User: The target is an Fe-S metabolism associated domain-containing protein from the Bacteroidota/Chlorobiota group.

Target sequence: MTDRLREIIDEFQSAPDEFRVEMLLERARQFPPLPEKYRALREKGLGRVHECMAEVYFFPEVKDGAVRIHSDIPGEAPTQRALVGILMEAYDGASPEAVAQIPPDLLRQLGIAPLLGVQRQQGFSGIVSRLQHSIAEASS

Starting minibinder: PRPGETPEERLERLQKLIAEMDAAKAKSEYPIRRAEEAGDTELADKLERPARRERREYAEQAMEFL

Here is the predicted structure of the unmutated complex.
């Protein structure tokens, strides 16, 4: 995993369990806006992650060997905003190889798996799989 | 999700809950910090227990949105 992801995991693990909900909500609130260049694609329905019940739009790319991740997620879906926001922060500028090595048990390492329903966990797993596939294709 | 609630209504309800959580946290943090700065660990502990309980109760309400 990236150094930034390790730092985020350490932050969650060092917080009392009862504060992790607040940490997720704060990250959902800080979710960055979609850059203007993706808005037209989003309005055409491109980038939609159909595996998610929430209306998630996901725009991974590789530029000069570096991963860039952009996304649009509605405010009423704070779980996906928080989790995708963590991916964006941890993997901005990372190598395709680092993306291939995203921990499959990330939600357990964050200590938040008990807070999430199965649909949320499956939706996030779908986003990670899509990220990994998109980056692998873009790097080949 | 609540029957008949639109996505916009759900967002407003979430935002209101977050604002209440922020206000409760700010209200409790100042007296706890003053007690800690004064070295009054007994008072700080006395204030921290109800503050943690309240944060937990808000977290339980917020679980609906997760």
């Amino acid at each position: 995993m990236t150094d930034r992801l390790r730092e985020i995991i350490d932050e969650f693990q060092s917080a009392p369990d009862e504060f992790r909900v607040e940490m997720l909500l704060e990250r959902a609130r800080q979710f960055p806006p979609l850059p203007e260049k993706y808005r037209a694609l989003r309005e055409k329905g491109l980038g939609r992650v159909h595996e998610c019940m929430a209306e998630v739009y996901f725009f991974p790319e590789v530029k000069d060997g570096a991963v860039r991740i952009h996304s649009d997620i509605p405010g009423e879906a704070p779980t996906q905003r928080a989790l995708v926001g963590i991916l964006m922060e941890a993997y901005d500028g990372a190598s395709p190889e680092a993306v291939a090595q995203i921990p499959p048990d990330l939600l357990r390492q964050l200590g938040i798996a008990p807070l999430l329903g199965v649909q949320r966990q499956q939706g996030f797993s779908g986003i990670v799989s899509r990220l990994q596939h998109s980056i692998a294709e873009a790097s080949s | 999700p609540r029957p008949g609630e639109t996505p916009e209504e759900r967002l407003e309800r979430l935002q209101k809950l977050i604002a209440e959580m922020d206000a409760a946290k700010a209200k409790s943090e100042y007296p706890i910090r003053r007690a800690e700065e004064a070295g009054d660990t007994e008072l700080a502990d006395k204030l921290e227990r109800p503050a943690r309980r309240e944060r937990r109760e808000y977290a339980e309400q917020a679980m609906e949105f997760l």

Model: All structures and outcomes here come from computed predictions of the interface, with nothing measured.

User: What does the binder mutation A62V do?

Model: A62V makes the design far less likely to bind, by the model, so the starting design remains the running best. A62, on the binder's second helix, only grazes target V21 and L25. With valine there, the binder cannot be placed reliably, which suggests little room for a branched side chain.

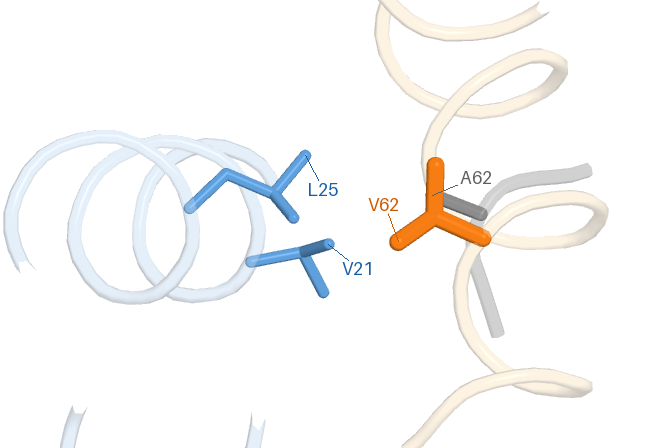
A62V is shown near target V21 and L25, with the old side chain in gray, the new one in orange and target residues in blue. Each close-up shows one of several predicted models, with close polar atoms joined by dashes; the discussion ignores those that don't recur across predictions.

User: What about A62I?

Model: A62I also comes out far behind in the prediction and is dropped. Isoleucine branches next to the backbone, as valine does, and again no dependable complex emerges. Alanine's small size may be what lets this helix settle beside target V21 and L25.

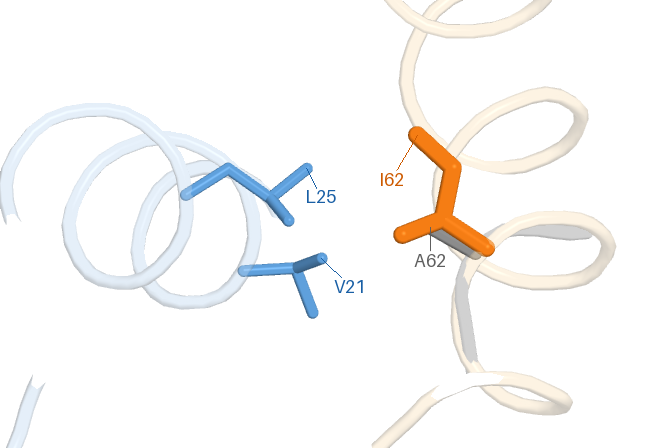
A62I is shown with target V21 and L25.

User: How does E20K fare?

Model: Predicted binding is essentially unchanged, and E20K is not kept. Neither glutamate nor lysine at this first-helix position makes lasting contact with the target, which probably explains why reversing the charge matters so little.

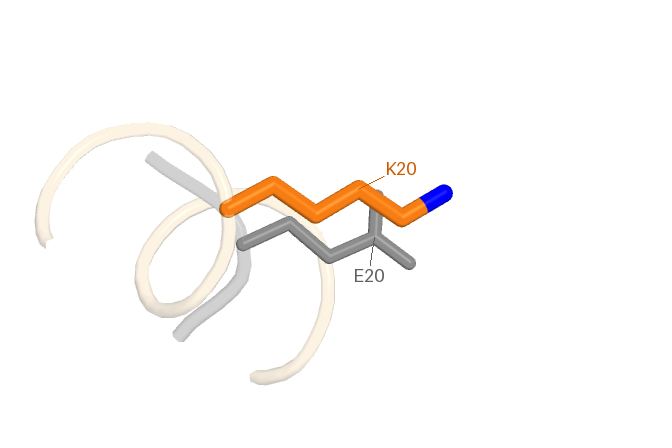
E20K is shown with no target residue close enough to draw.

User: What happens with P3E/E60K?

Model: P3E/E60K is predicted to boost binding and becomes the running best. Binder position 3 lies in a loop and position 60 on the second helix, and neither engages the target steadily before or after. The contacts do not explain the gain, and neither mutation can be credited alone.

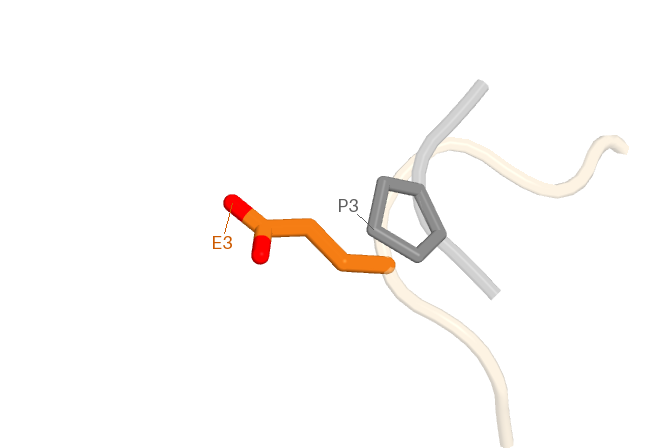
P3E is shown with no target residue within drawing range.

User: With that pair in place, what does M21I do?

Model: M21I comes out behind in the prediction, so methionine stays. In the running best, M21 on the first helix rests against target L25. Isoleucine leans on target E22 instead, while binder I18 picks up contact with L25. A hydrocarbon side chain offers a glutamate no hydrogen bond, so the exchange may be a poor chemical match.

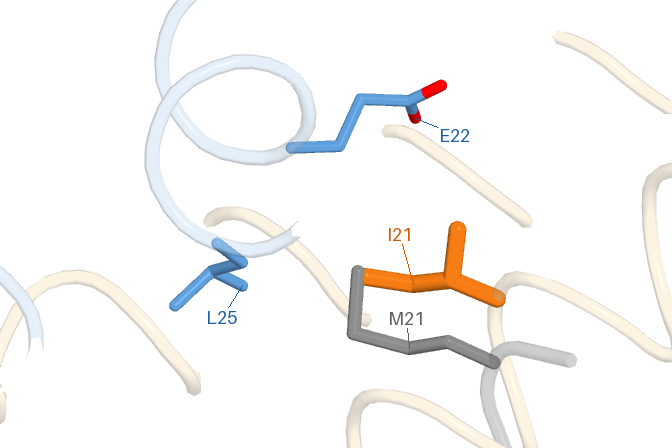
M21I is shown beside target E22 and L25.

User: And R55Y?

Model: R55Y is predicted to diminish binding sharply and is discarded. R55, on the second helix, lies against target F19 and forms a salt bridge with target E22. Tyrosine could in principle meet the aromatic ring, but it has no positive charge, and the model finds no convincing placement for the variant. Lost charge pairing or the ring's bulk could be responsible.

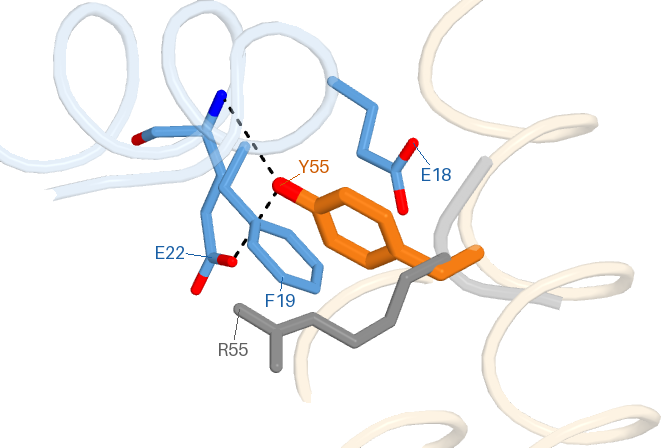
R55Y is shown among target E18, F19 and E22.

User: What comes of R56N?

Model: By the model, R56N is much less likely to bind, and the running best stands. R56 on the second helix forms a salt bridge with target E18, whereas the shorter, neutral asparagine merely touches it. Binder R52 also loses contact with target F19. Binder L66 gains backbone hydrogen bonds to target T79 and R120, but these apparently cannot make up for the missing charge pair.

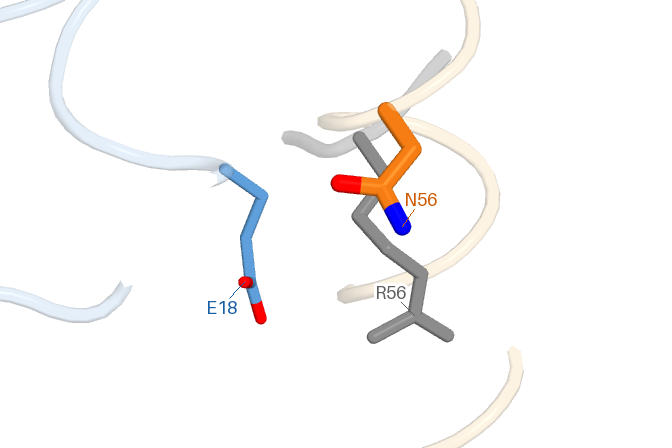
R56N is shown next to target E18.

User: How does M21H compare with the running best?

Model: M21H comes out ahead in the prediction and joins P3E/E60K in the running best. Methionine's contact with target L25 gives way to a histidine that sits against target E22 and hydrogen bonds to it. Binder Y58 gains contact with both of those target residues, although binder R52 leaves target F19. Since isoleucine also reaches E22 yet falls behind, a polar partner for that glutamate is a plausible source of the gain.

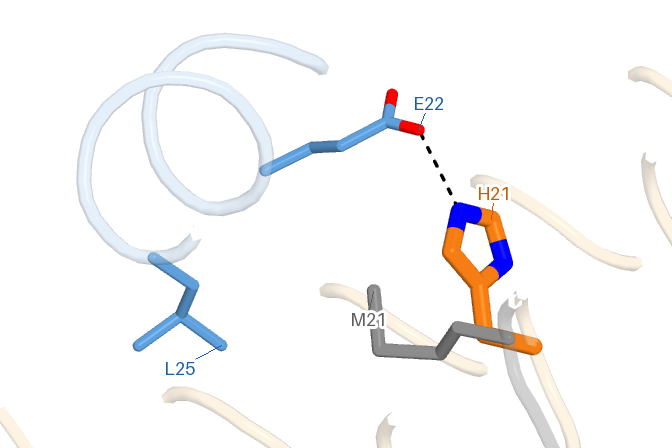
M21H is shown with target E22 and L25.

User: What if that histidine becomes lysine, H21K?

Model: H21K is about level in the prediction, so histidine is retained. Lysine replaces the hydrogen bond to target E22 with a salt bridge, but brings its charge near the positive target R29. Binder K25 loses its own bridge to E22, and binder L11 and Y58 lose contact with target E76 and L25, respectively. The gains and costs may cancel, with either residue serving as a polar partner for E22.

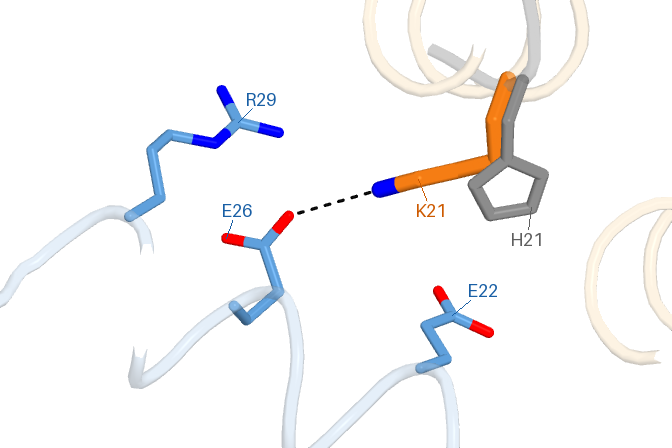
H21K is shown near target E22, E26 and R29.

User: What does the model make of L14M?

Model: It predicts much the same binding, and L14M is not adopted. Both leucine and methionine at this first-helix position nestle against target P78, so either nonpolar chain seems adequate. Binder R10 loses its contact and hydrogen bond with target E76, but is also no longer close to the like-charged target R120.

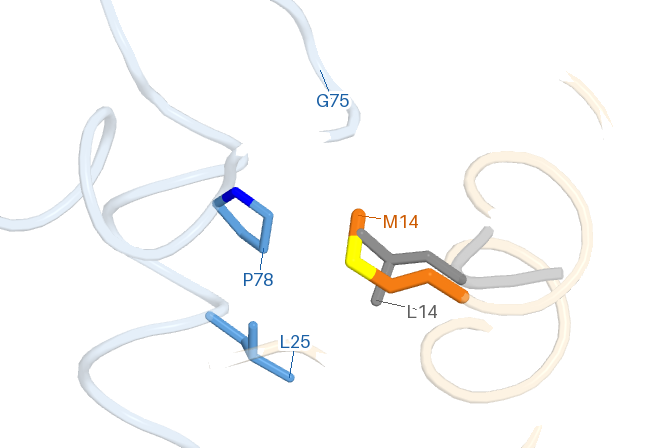
L14M is shown with target L25, G75 and P78.

User: How about M63I?

Model: M63I leaves predicted binding about where it is, so the running best keeps methionine. M63 on the second helix touches target V21 and L115, while the shorter isoleucine reaches only V21. The L115 contact therefore looks dispensable, at least while a nonpolar side chain still covers V21.

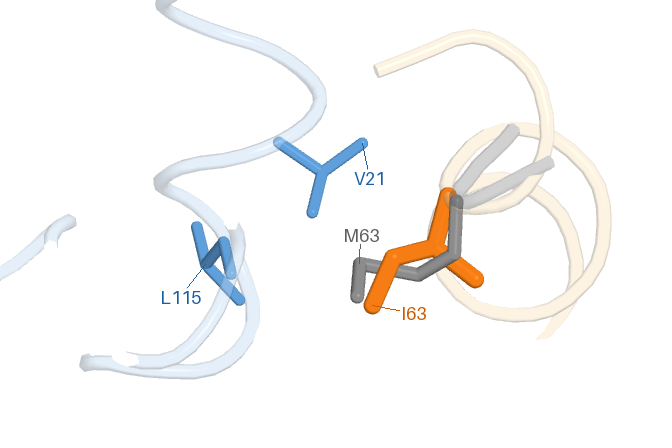
M63I is shown beside target V21 and L115.

User: What is the result of I18Q?

Model: I18Q makes the design more likely to bind, by the model, and is carried forward into the running best. On the first helix, glutamine lies against target R29 just as isoleucine does. Binder L66 gains contact with target L25, while binder R10 parts from target E76 and R120. A polar amide may suit the neighboring arginine better, but the local contacts alone do not settle the reason.

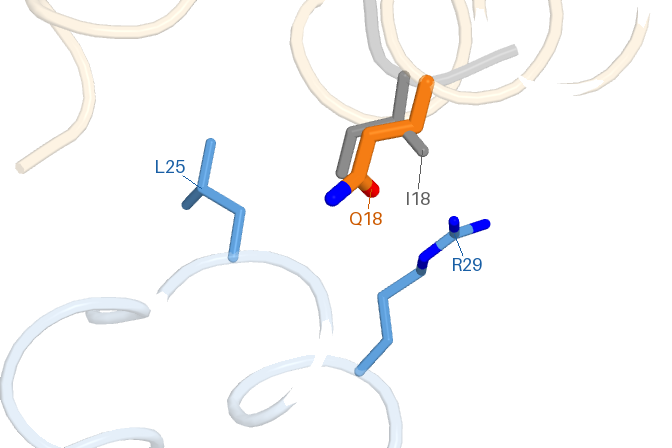
I18Q is shown with target L25 and R29.

User: On that design, what does A62E do?

Model: A62E is predicted to diminish binding, so alanine stays. Where alanine only brushes target V21 and L25, glutamate presses against L25 and puts a negative charge near target E22. Binder H21 loses its hydrogen bond to E22 and binder Y58 loses contact with it, though binder Q18 gains a hydrogen bond to the backbone of target L25. Repulsion probably contributes, and together with valine and isoleucine, this trial points to a site that prefers a small residue.

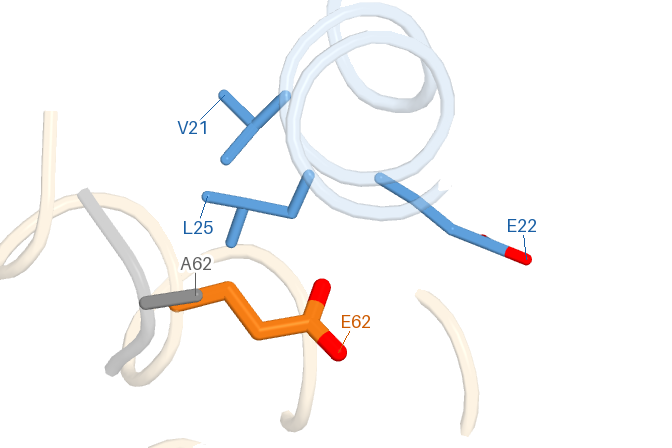
A62E is shown among target V21, E22 and L25.

User: And L14K?

Model: L14K falls behind the running best in the prediction and is set aside. Leucine's contact with target P78 disappears, and lysine only skims target G75. Binder P7, L11 and H21 also lose their packing against target E76, G75 and E22, respectively. Given that methionine is tolerated, this position appears to need a nonpolar surface to meet the proline ring.

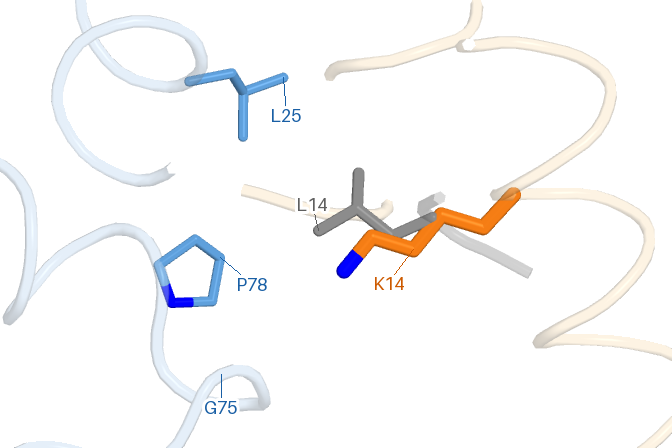
L14K is shown near target L25, G75 and P78.

User: How does K25I turn out?

Model: The prediction hardly moves with K25I, and lysine is kept. K25 on the first helix forms a salt bridge with target E22, while isoleucine has no persistent target contact. That bridge may be expendable because binder H21 and R55 also engage the same glutamate.

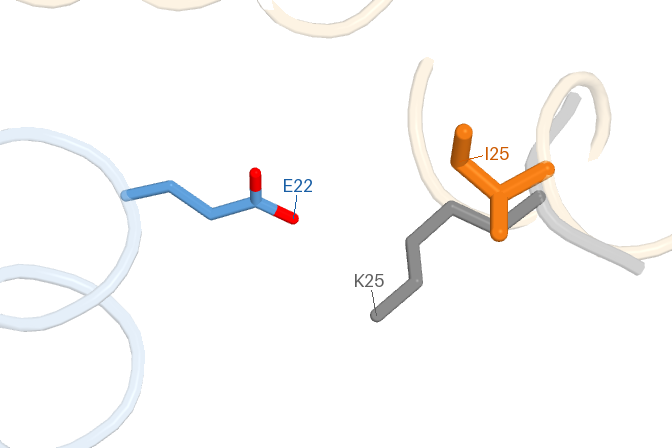
K25I is shown with target E22.

User: What about R52H/R56P?

Model: R52H/R56P comes out far behind in the prediction and is dropped. In the running best, both second-helix arginines form salt bridges with target E18, and R52 also rests on target F19. The variant yields no trustworthy bound arrangement. Histidine is mostly uncharged and proline tends to break helices, so either mutation could contribute, and this trial cannot separate them.

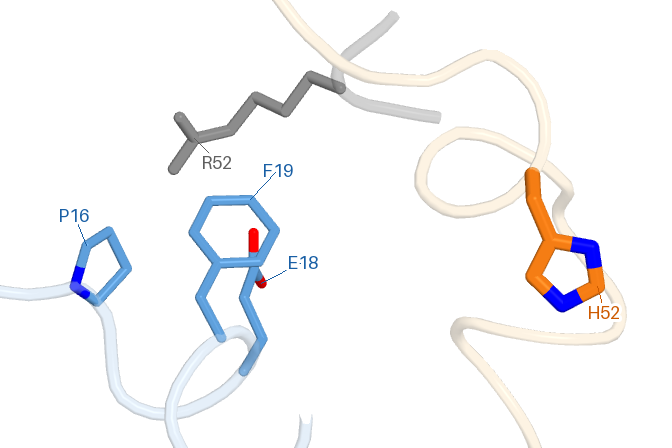
R52H is shown with target P16, E18 and F19, with the variant overlaid on the earlier design's pose.

User: What does L66R do?

Model: With L66R the design is far less likely to bind, by the model, so leucine remains. L66, in the loop at the binder's C-terminus, sits against target V21, L24 and L25. The arginine variant cannot be positioned with any certainty, plausibly because a charged group is costly to bury against this hydrophobic patch.

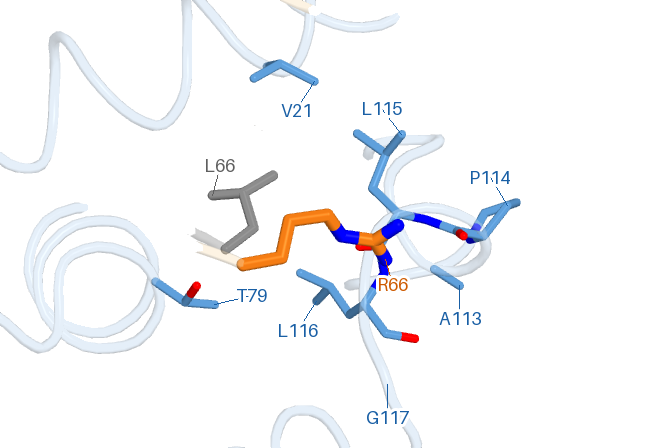
L66R is overlaid on the earlier design's pose, near target residues including V21, T79 and L115.

User: How does D22H/R56K fare?

Model: D22H/R56K roughly ties with the running best in the prediction and is not kept. On the first helix, D22's salt bridge with target R29 gives way to a histidine that touches target E26 and R29 and hydrogen bonds to E26. Binder Q18 trades its R29 contact for a hydrogen bond to the backbone of target L25. Lysine at binder position 56 preserves the salt bridge with target E18. Set beside R56N, this suggests that positive charge is what matters there, though the paired mutations could mask each other.

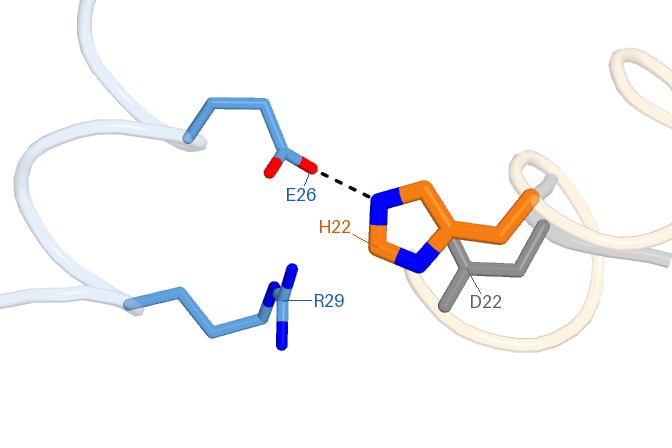
D22H is shown beside target E26 and R29.

User: Which design is best overall?

Model: The design carrying P3E/I18Q/M21H/E60K is best. It comes out far ahead of the starting design in the prediction, and its interface is modelled with confidence.

Final sequence: PREGETPEERLERLQKLQAEHDAAKAKSEYPIRRAEEAGDTELADKLERPARRERREYAKQAMEFL

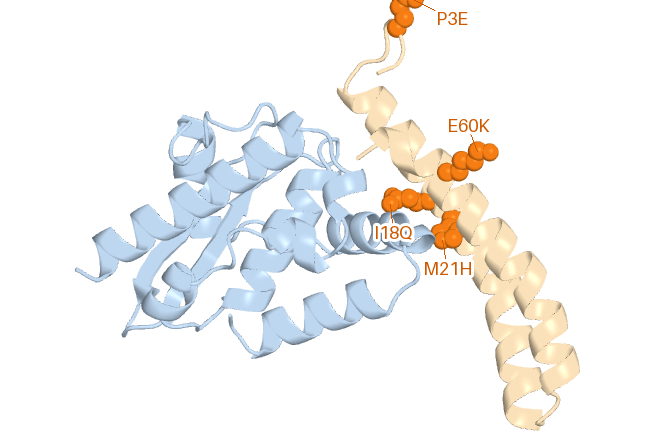
The whole final complex is shown with the target in pale blue, the binder in pale orange and the side chains that differ from the start as orange spheres.

User: What does this target want from a binder?

Model: The predictions favor positive or hydrogen-bonding partners for target E18 and E22. That means arginine at binder position 55, arginine or probably lysine at 56, and histidine or lysine at 21. Binder R52 also pairs with E18, though its contribution is never isolated, while the salt bridge from binder K25 seems optional.

They also favor nonpolar side chains over the target's hydrophobic surfaces: leucine at binder position 66 against V21, L24 and L25, leucine or methionine at 14 against P78, and methionine or isoleucine at 63 against V21. Glutamine is preferred to isoleucine at binder position 18, beside target R29, and P3E/E60K helps as a pair for reasons the contacts leave open.

The binder changes they disfavor are enlarging A62, putting a positive charge at 14 or 66, placing isoleucine at 21, and giving up the positive charge at 55 or 56.